Minibinder design against PTS sugar transporter subunit IIA from Aerococcus

Target sequence: MSHTDTSLINFENVYISQAETSEQVLIEIGQQLEQKGLVKEAFIDNILERERNYPTGLDLQVVNPKYGNIAVPHTEGEFVNTTQIIPVKLLQPVSFNNMIQPKMSLEVSILFMILNNDPEEQSQILAQIMDFINNLDEDEAIKMFESTTKELFYQIIEGKL

Starting binder: MNVANMTLEELEEYLEEVKENINKNFPDFTDKQKEEIYEKFYELLVKNWMKGQQEKGKKKKKKQ

Predicted complex (target, then binder):
Amino acid sequence: MSHTDTSLINFENVYISQAETSEQVLIEIGQQLEQKGLVKEAFIDNILERERNYPTGLDLQVVNPKYGNIAVPHTEGEFVNTTQIIPVKLLQPVSFNNMIQPKMSLEVSILFMILNNDPEEQSQILAQIMDFINNLDEDEAIKMFESTTKELFYQIIEGKL
Amino acid sequence: MNVANMTLEELEEYLEEVKENINKNFPDFTDKQKEEIYEKFYELLVKNWMKGQQEKGKKKKKKQ
Repeated sequence: MSHTDTSLINFENVYISQAETSEQVLIEIGQQLEQKGLVKEAFIDNILERERNYPTGLDLQVVNPKYGNIAVPHTEGEFVNTTQIIPVKLLQPVSFNNMIQPKMSLEVSILFMILNNDPEEQSQILAQIMDFINNLDEDEAIKMFESTTKELFYQIIEGKL
Repeated sequence: MNVANMTLEELEEYLEEVKENINKNFPDFTDKQKEEIYEKFYELLVKNWMKGQQEKGKKKKKKQ
């Protein structure tokens, strides 16, 4: 198994959140990322605006009806300082609008926030997340959606993204 | 919605909707990048649809 020496995920940037709204979780995590120097001061305002205008919810019941749904919030590379994926497990469902049907809401239980400051890589990172979901074993996927700890959540996704 | 239960015509209509919304939802992507994302949605949706069609075939055989 060959993964890059520069993994897209870092255990220290895997989060568990009790947020109740999409705005709350994006602010909560954005503040953590800003404190760590991974994003710029304008990041939070811009990712909130982008999610409102271009929602990122993904209906994974089209893959497997036993799965939860995810979102992949992101913003322009000028607001980020690094390229990585920020996994966030939501301890309760949070409403995000559907990327494909933007007027429809989805109950989301996991975010894969995309930080990307290389515009040529933007679509590839989203594609990697979609490949990960499409190829994840059903039992591991269910464990991922049911996880409540940073350690188990990370253990399931490491080496696969 | 459950893609596995769609007819082929319904699946094709849904895939066209996906393509249209990718064009709107990624205004800063190039055409090549949008095609890459569409291909991933296509793979997800068709794989699940084919799995559902195979399960329907298994149920018909059990009823015989």

All structures and binding changes here are computational predictions, not observations.

Step 1. The binder receives N25->D, I37->W and F41->L. N25 touches target Y54 and P55, I37 meets target S123 and L126, and F41 rests against target L58, M99, I100 and M130. The predicted outcome, relative to the starting binder, is a large loss. The variant cannot be placed reliably, and no single replacement can be blamed. The starting binder remains the parent sequence.

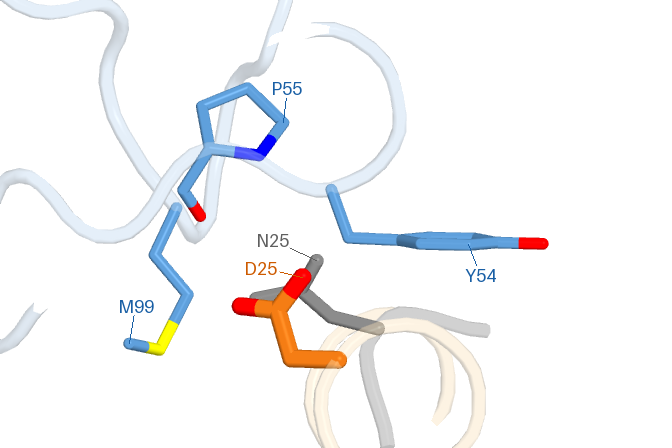
N25->D near target Y54, P55 and M99, with the old side chain gray, the new one orange and target residues blue. Each close-up shows one of several predicted models, with close polar atoms joined by dashes; the text counts only contacts that most of the models share.

Step 2. The replacements are Q33->M, E36->R and N48->H. Q33 hydrogen-bonds to the target's P119 backbone, E36 to its S123, and N48 to its V62 backbone. Here the prediction is that binding is up. M33 lies against target P119, E120 and S123, R36 adds a salt bridge to target E120, and H48 bonds to the target's V63 backbone. Charge pairing and nonpolar contact may both help, though their shares are unknown. This becomes the parent sequence.

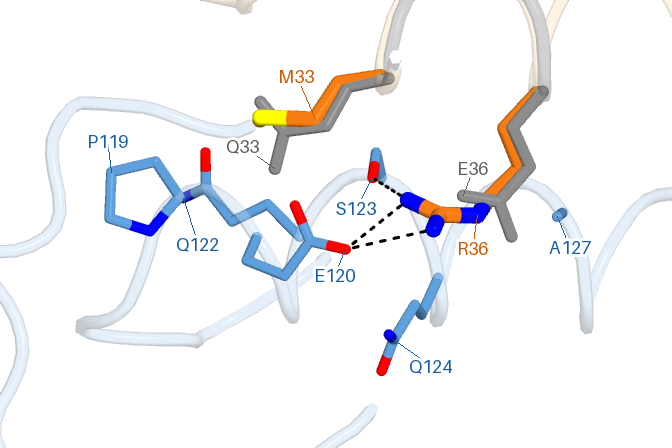
E36->R and Q33->M beside target P119, E120, S123, Q124 and A127.

Step 3. L44->A shortens a second-helix side chain touching target V63 and N134. Carrying it, the binder is essentially unchanged in predicted binding. A44 hardly reaches either residue, suggesting that these contacts contribute little. The parent sequence keeps L44.

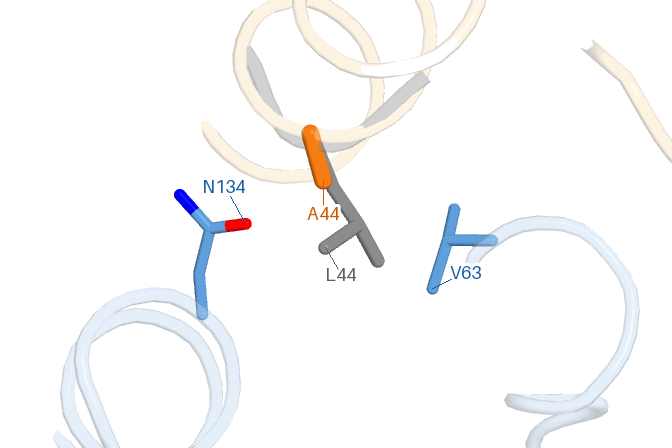
L44->A next to target V63 and N134.

Step 4. The binder is changed by E17->W, V18->P and P27->L. E17 hydrogen-bonds to target Q101, V18 touches target I100, and P27 lies against target Y54. What follows for predicted binding is severe impairment. No dependable binding position emerges. Proline may disrupt the first helix, but its effect is not isolated. All three are discarded.

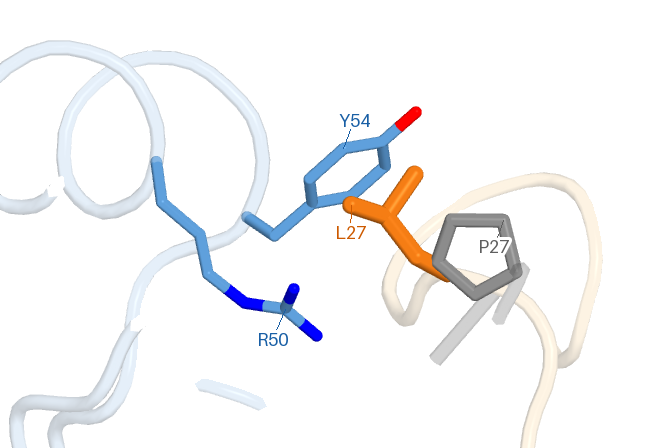
P27->L near target R50 and Y54, with the variant overlaid on the parent's pose.

Step 5. Next come N25->L, D28->K and F41->H. N25 hydrogen-bonds to the target's backbone at P55 and M99, D28 forms a salt bridge with target R50, and F41 occupies the nonpolar patch around target M130. Once these are in the sequence, affinity is expected to be far lower. The complex is too uncertain to interpret, although leucine cannot make side-chain hydrogen bonds and lysine could repel target R50. The parent sequence stands.

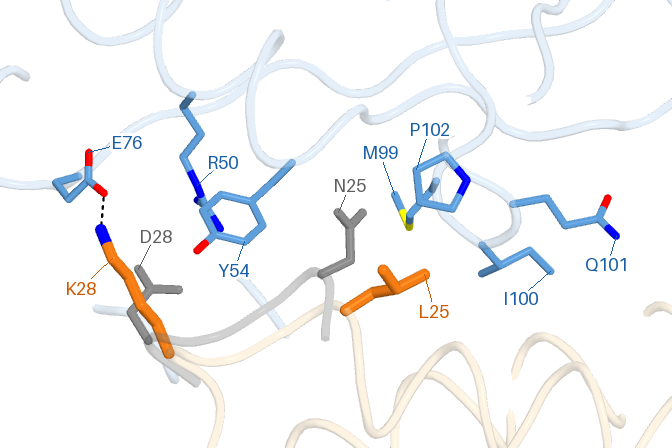
N25->L and D28->K among target R50, Y54, E76, M99 and I100.

Step 6. This step combines F26->Y, F41->Y and K47->S. Both phenylalanines touch target M99, and K47 hydrogen-bonds to the side chain and backbone of target N134. The modelled outcome, against the parent sequence, is a large loss. Y26 keeps its contacts, Y41 loses target M99, and S47 loses the backbone bond. Binder N25 also leaves target Y54 and P55. The added hydroxyls may suit this nonpolar surface poorly. None is kept.

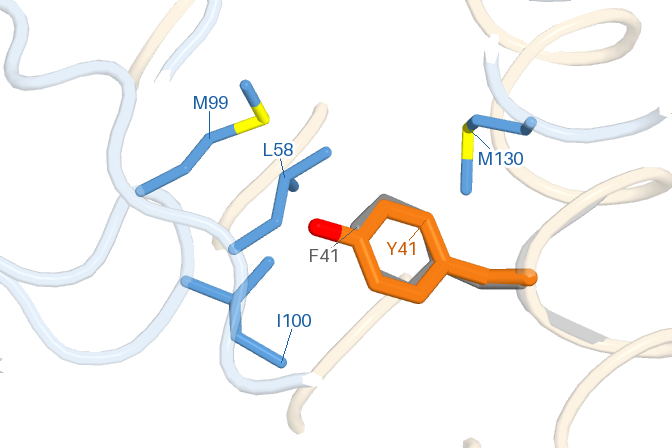
F41->Y against target L58, M99, I100 and M130.

Step 7. V18->D replaces a first-helix valine that touches target I100. The computed call is that binding is sharply down. D18 still reaches that isoleucine, but binder N25 loses target Y54 and P55, and binder F41 loses target M99. Burying a carboxylate against a hydrocarbon side chain is probably costly and may unsettle neighboring contacts. V18 stays.

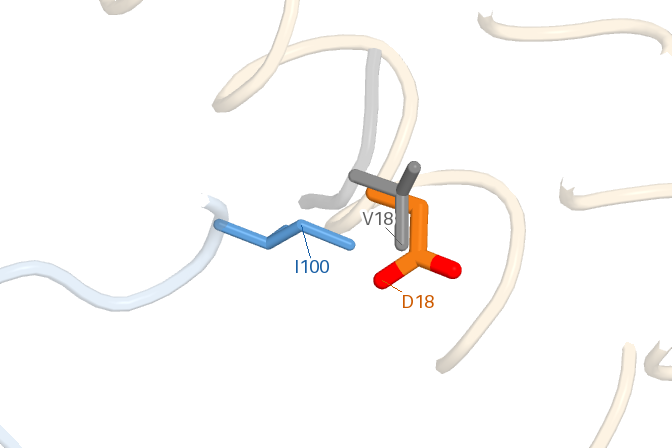
V18->D beside target I100.

Step 8. The replacements are N25->Q, F41->Y and K47->Q. N25 bonds to the target's P55 and M99 backbone, F41 sits in the nonpolar patch, and K47 bonds to target N134. Carrying them, the binder is predicted to be impaired relative to the parent sequence. Q25 touches target Y54 and M99 without the hydrogen bonds, Y41 again misses target M99, and Q47 loses the backbone bond. Similar chemistry with different geometry seems insufficient, and the set is dropped.

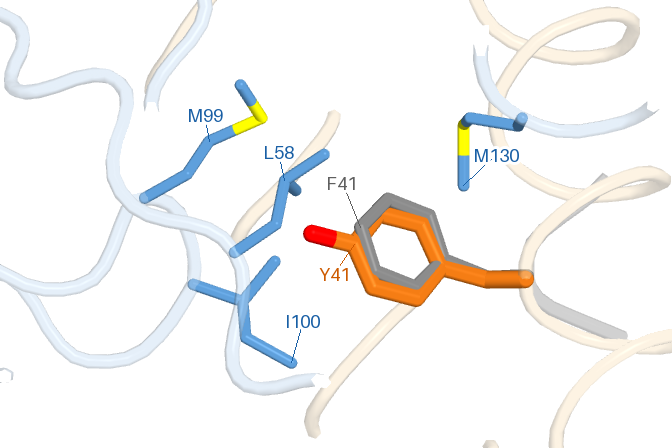
F41->Y surrounded by target L58, M99, I100 and M130.

Step 9. The binder takes N25->F, P27->I and H48->L. N25 and P27 both touch target Y54, while H48 bonds to the target's V63 backbone. Severe impairment of binding is predicted to follow. The model finds no trustworthy arrangement. Lost hydrogen bonds or an altered loop could be responsible. The parent sequence is retained.

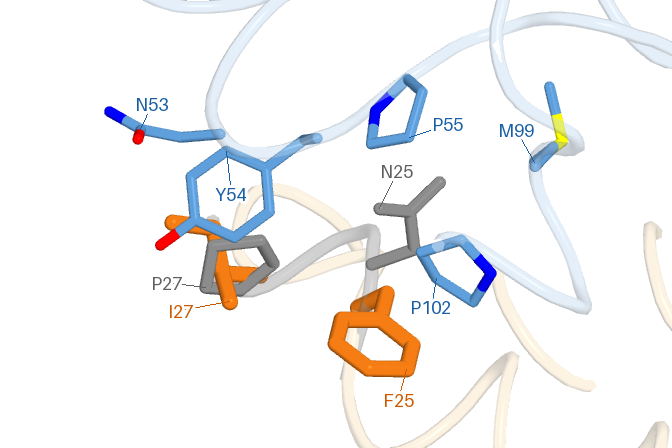
N25->F and P27->I near target N53, Y54, P55 and M99.

Step 10. K40->E, F41->I and K47->R all alter the second helix. K40 forms a salt bridge with target D131, F41 touches target L58, M99, I100 and M130, and K47 bonds to target N134. With these in the sequence, predicted affinity is much lower. The binder's placement is unresolved. Plausibly E40 repels target D131, or isoleucine covers less surface than the ring did. None carries forward.

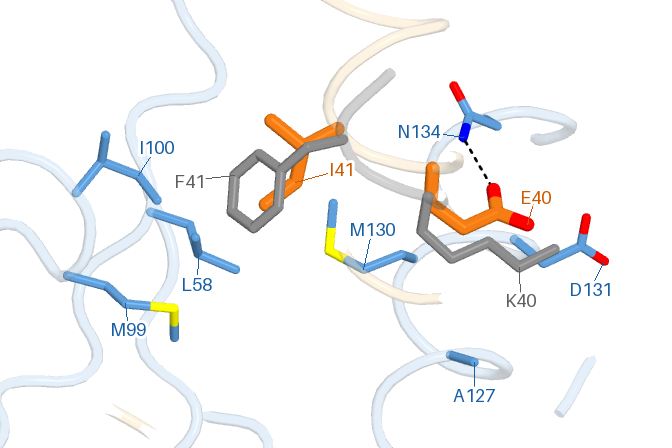
K40->E and F41->I facing target L58, M99, I100, M130 and D131.

Step 11. This step makes N21->F, F26->W and K47->Q. N21 bonds to the target's I100 backbone, F26 touches target M99 and L126, and K47 bonds to target N134. Compared with the parent sequence, the predicted outcome is a large loss. The binder sits differently, with W26 at target P119, Q47 at target I100, and F21 lacking a stable partner. The larger side chains may not fit the original arrangement. The variant is set aside.

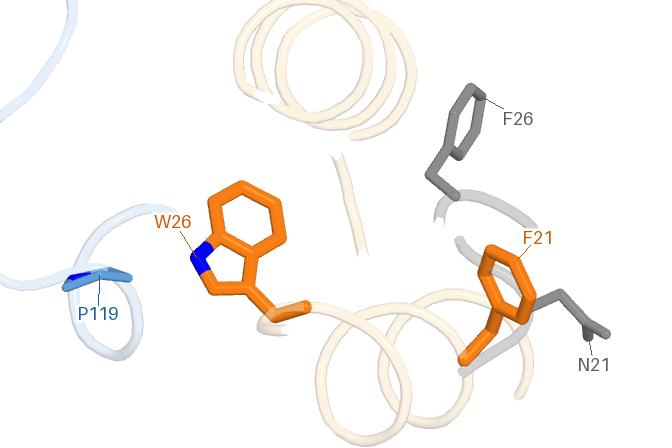
F26->W and N21->F with target P119, the parent binder overlaid on the variant's pose.

Step 12. I37->T replaces a second-helix residue lying against target S123 and L126. The model's call is that binding is down. T37 retains only the leucine contact. Being smaller and more polar, threonine probably covers this part of the target's helix less well. I37 stays.

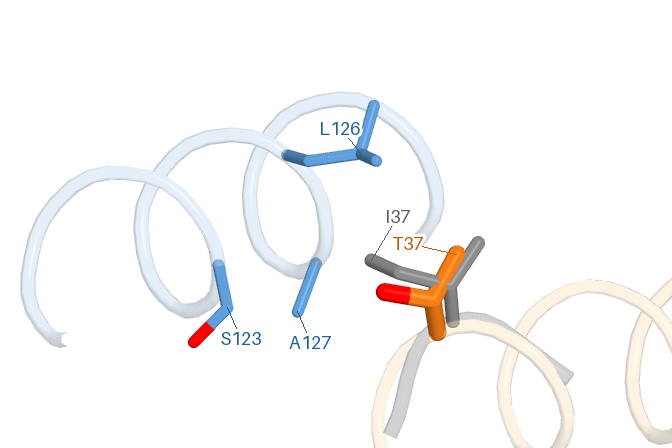
I37->T beside target S123, L126 and A127.

Step 13. M33->K changes the residue resting on target P119, E120 and S123. Carrying it, the binder is weaker in predicted binding than the parent sequence. K33 bonds to the target's P119 backbone and forms a salt bridge with target E120, but binder R36 loses its own bridge to that glutamate and its contact with target Q124. The two positive side chains appear to compete for one partner. M33 stays.

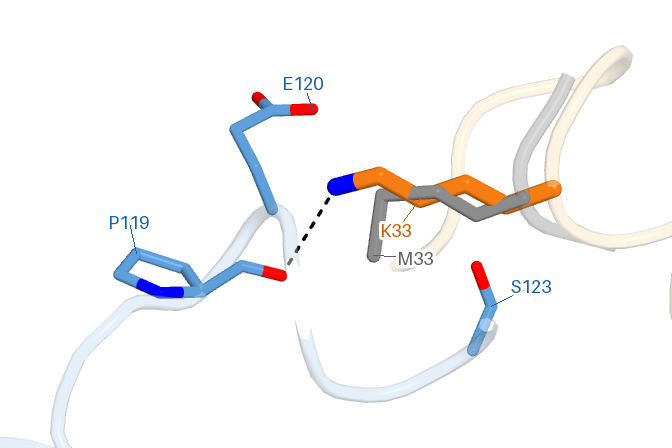
M33->K beside target P119, E120 and S123.

Step 14. The binder is changed near its N-terminus by N2->T, where asparagine only grazes target V62. What follows for predicted binding is enhancement. T2 makes contact with target P65, perhaps because its methyl group suits the nonpolar proline ring. This becomes the parent sequence.

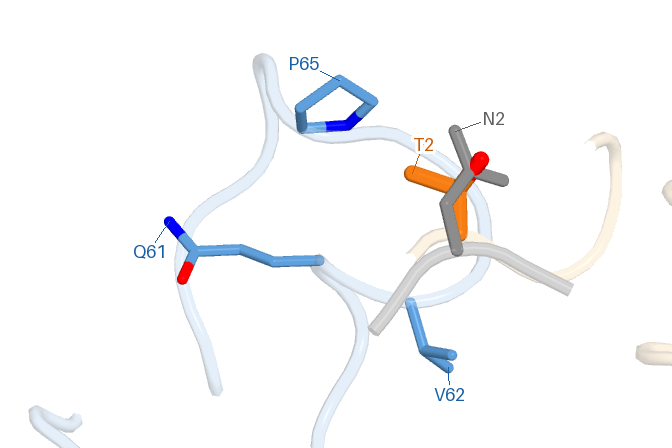
N2->T near target Q61, V62 and P65.

Step 15. The replacements are K24->P, M33->Q and I37->V. K24 brushes target Y54, M33 touches target P119, E120 and S123, and I37 meets target S123 and L126. Once they are made, affinity is expected to be lower. Q33 bonds to target E120 but leaves P119, while V37 keeps its partners. Binder Y14 loses target I100, and binder N25 loses target Y54 and P55, possibly because P24 distorts the first helix. The parent sequence stands.

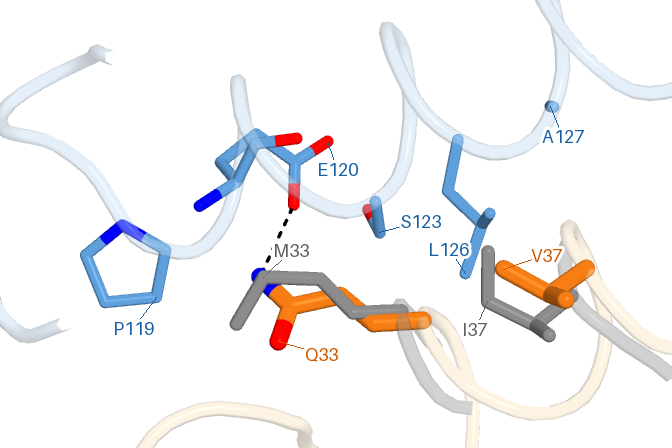
M33->Q and I37->V along target P119, E120, S123 and L126.

Step 16. N25->F, F26->D and I37->F come together. N25 touches target Y54 and P55, F26 target M99 and L126, and I37 target S123 and L126. The computed outcome, against the parent sequence, is a large loss. F25 and D26 only skim target Y54, while F37 spreads across target L58, M99, L126 and M130. It takes over F26's former partners, but this apparently cannot compensate for the changes at 25 and 26. None is adopted.

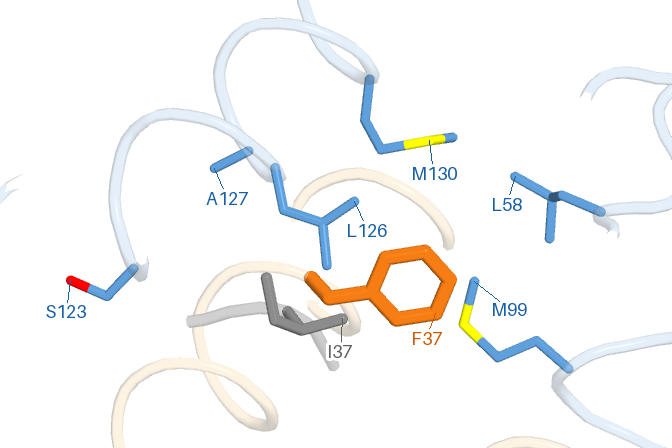
I37->F among target L58, M99, L126 and M130.

Step 17. The binder receives L11->F, N21->G and D28->E. L11 has no consistent target contact, N21 bonds to the target's I100 backbone, and D28 pairs with target R50 while lying near target E76. The prediction is that binding is up. F11 still has no regular partner, G21 hardly contacts the target, and E28 gives up the salt bridge and touches the like-charged target E76. These contacts do not explain the gain. Elsewhere, binder N25 gains a backbone hydrogen bond to target R50 and contact with target M99, and binder T2 reaches target V62, so a small repositioning may help. All three are kept.

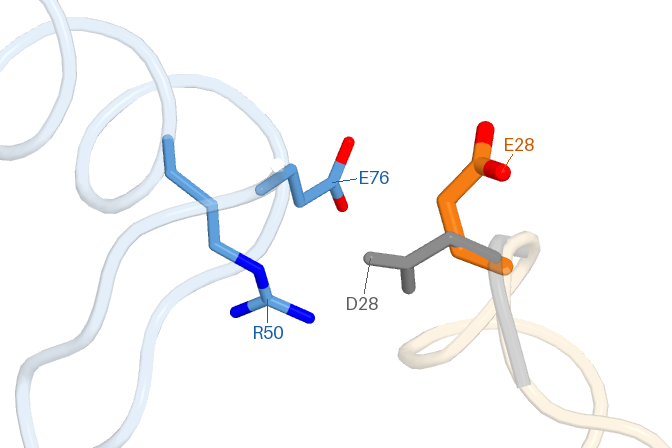
D28->E near target R50 and E76.

The best design overall comes from step 17 and is predicted to bind far better than the starting binder, with a confidently modelled interface. It carries N2->T, L11->F, N21->G, D28->E, Q33->M, E36->R and N48->H.

Final binder: MTVANMTLEEFEEYLEEVKEGINKNFPEFTDKMKERIYEKFYELLVKHWMKGQQEKGKKKKKKQ

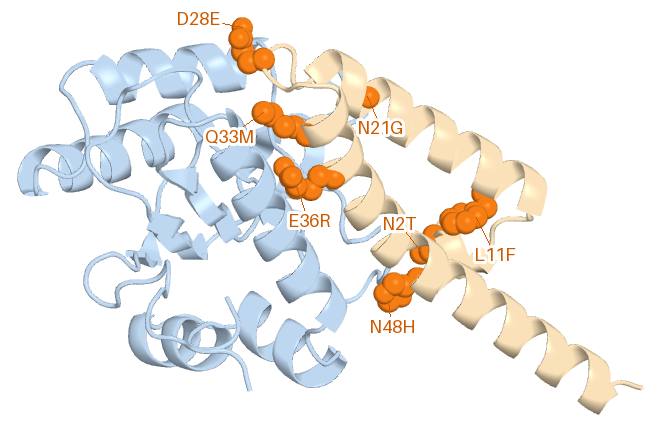
The final complex, with the target pale blue, the binder pale orange and side chains that differ from the start as orange spheres.

The predictions favor a nonpolar center, with binder V18, F26, I37 and F41 covering target L58, M99, I100, L126 and M130. Single replacements support V18 and I37, whereas both phenylalanines were changed only in combinations. Binder N25, beside target Y54 and P55, also looks worth keeping, since every combination replacing it fares worse.

Around that center, the predictions favor methionine at binder 33 against target P119, with R36 and K40 pairing with target E120 and D131, and threonine at binder 2 beside target P65. Binder 44 tolerates alanine, and the salt bridge to target R50 appears dispensable. They disfavor charge at binder 18, a small polar residue at 37 and a lysine at 33 competing with R36. Less certainly, they also disfavor hydroxyls on the central rings and new prolines in the first helix.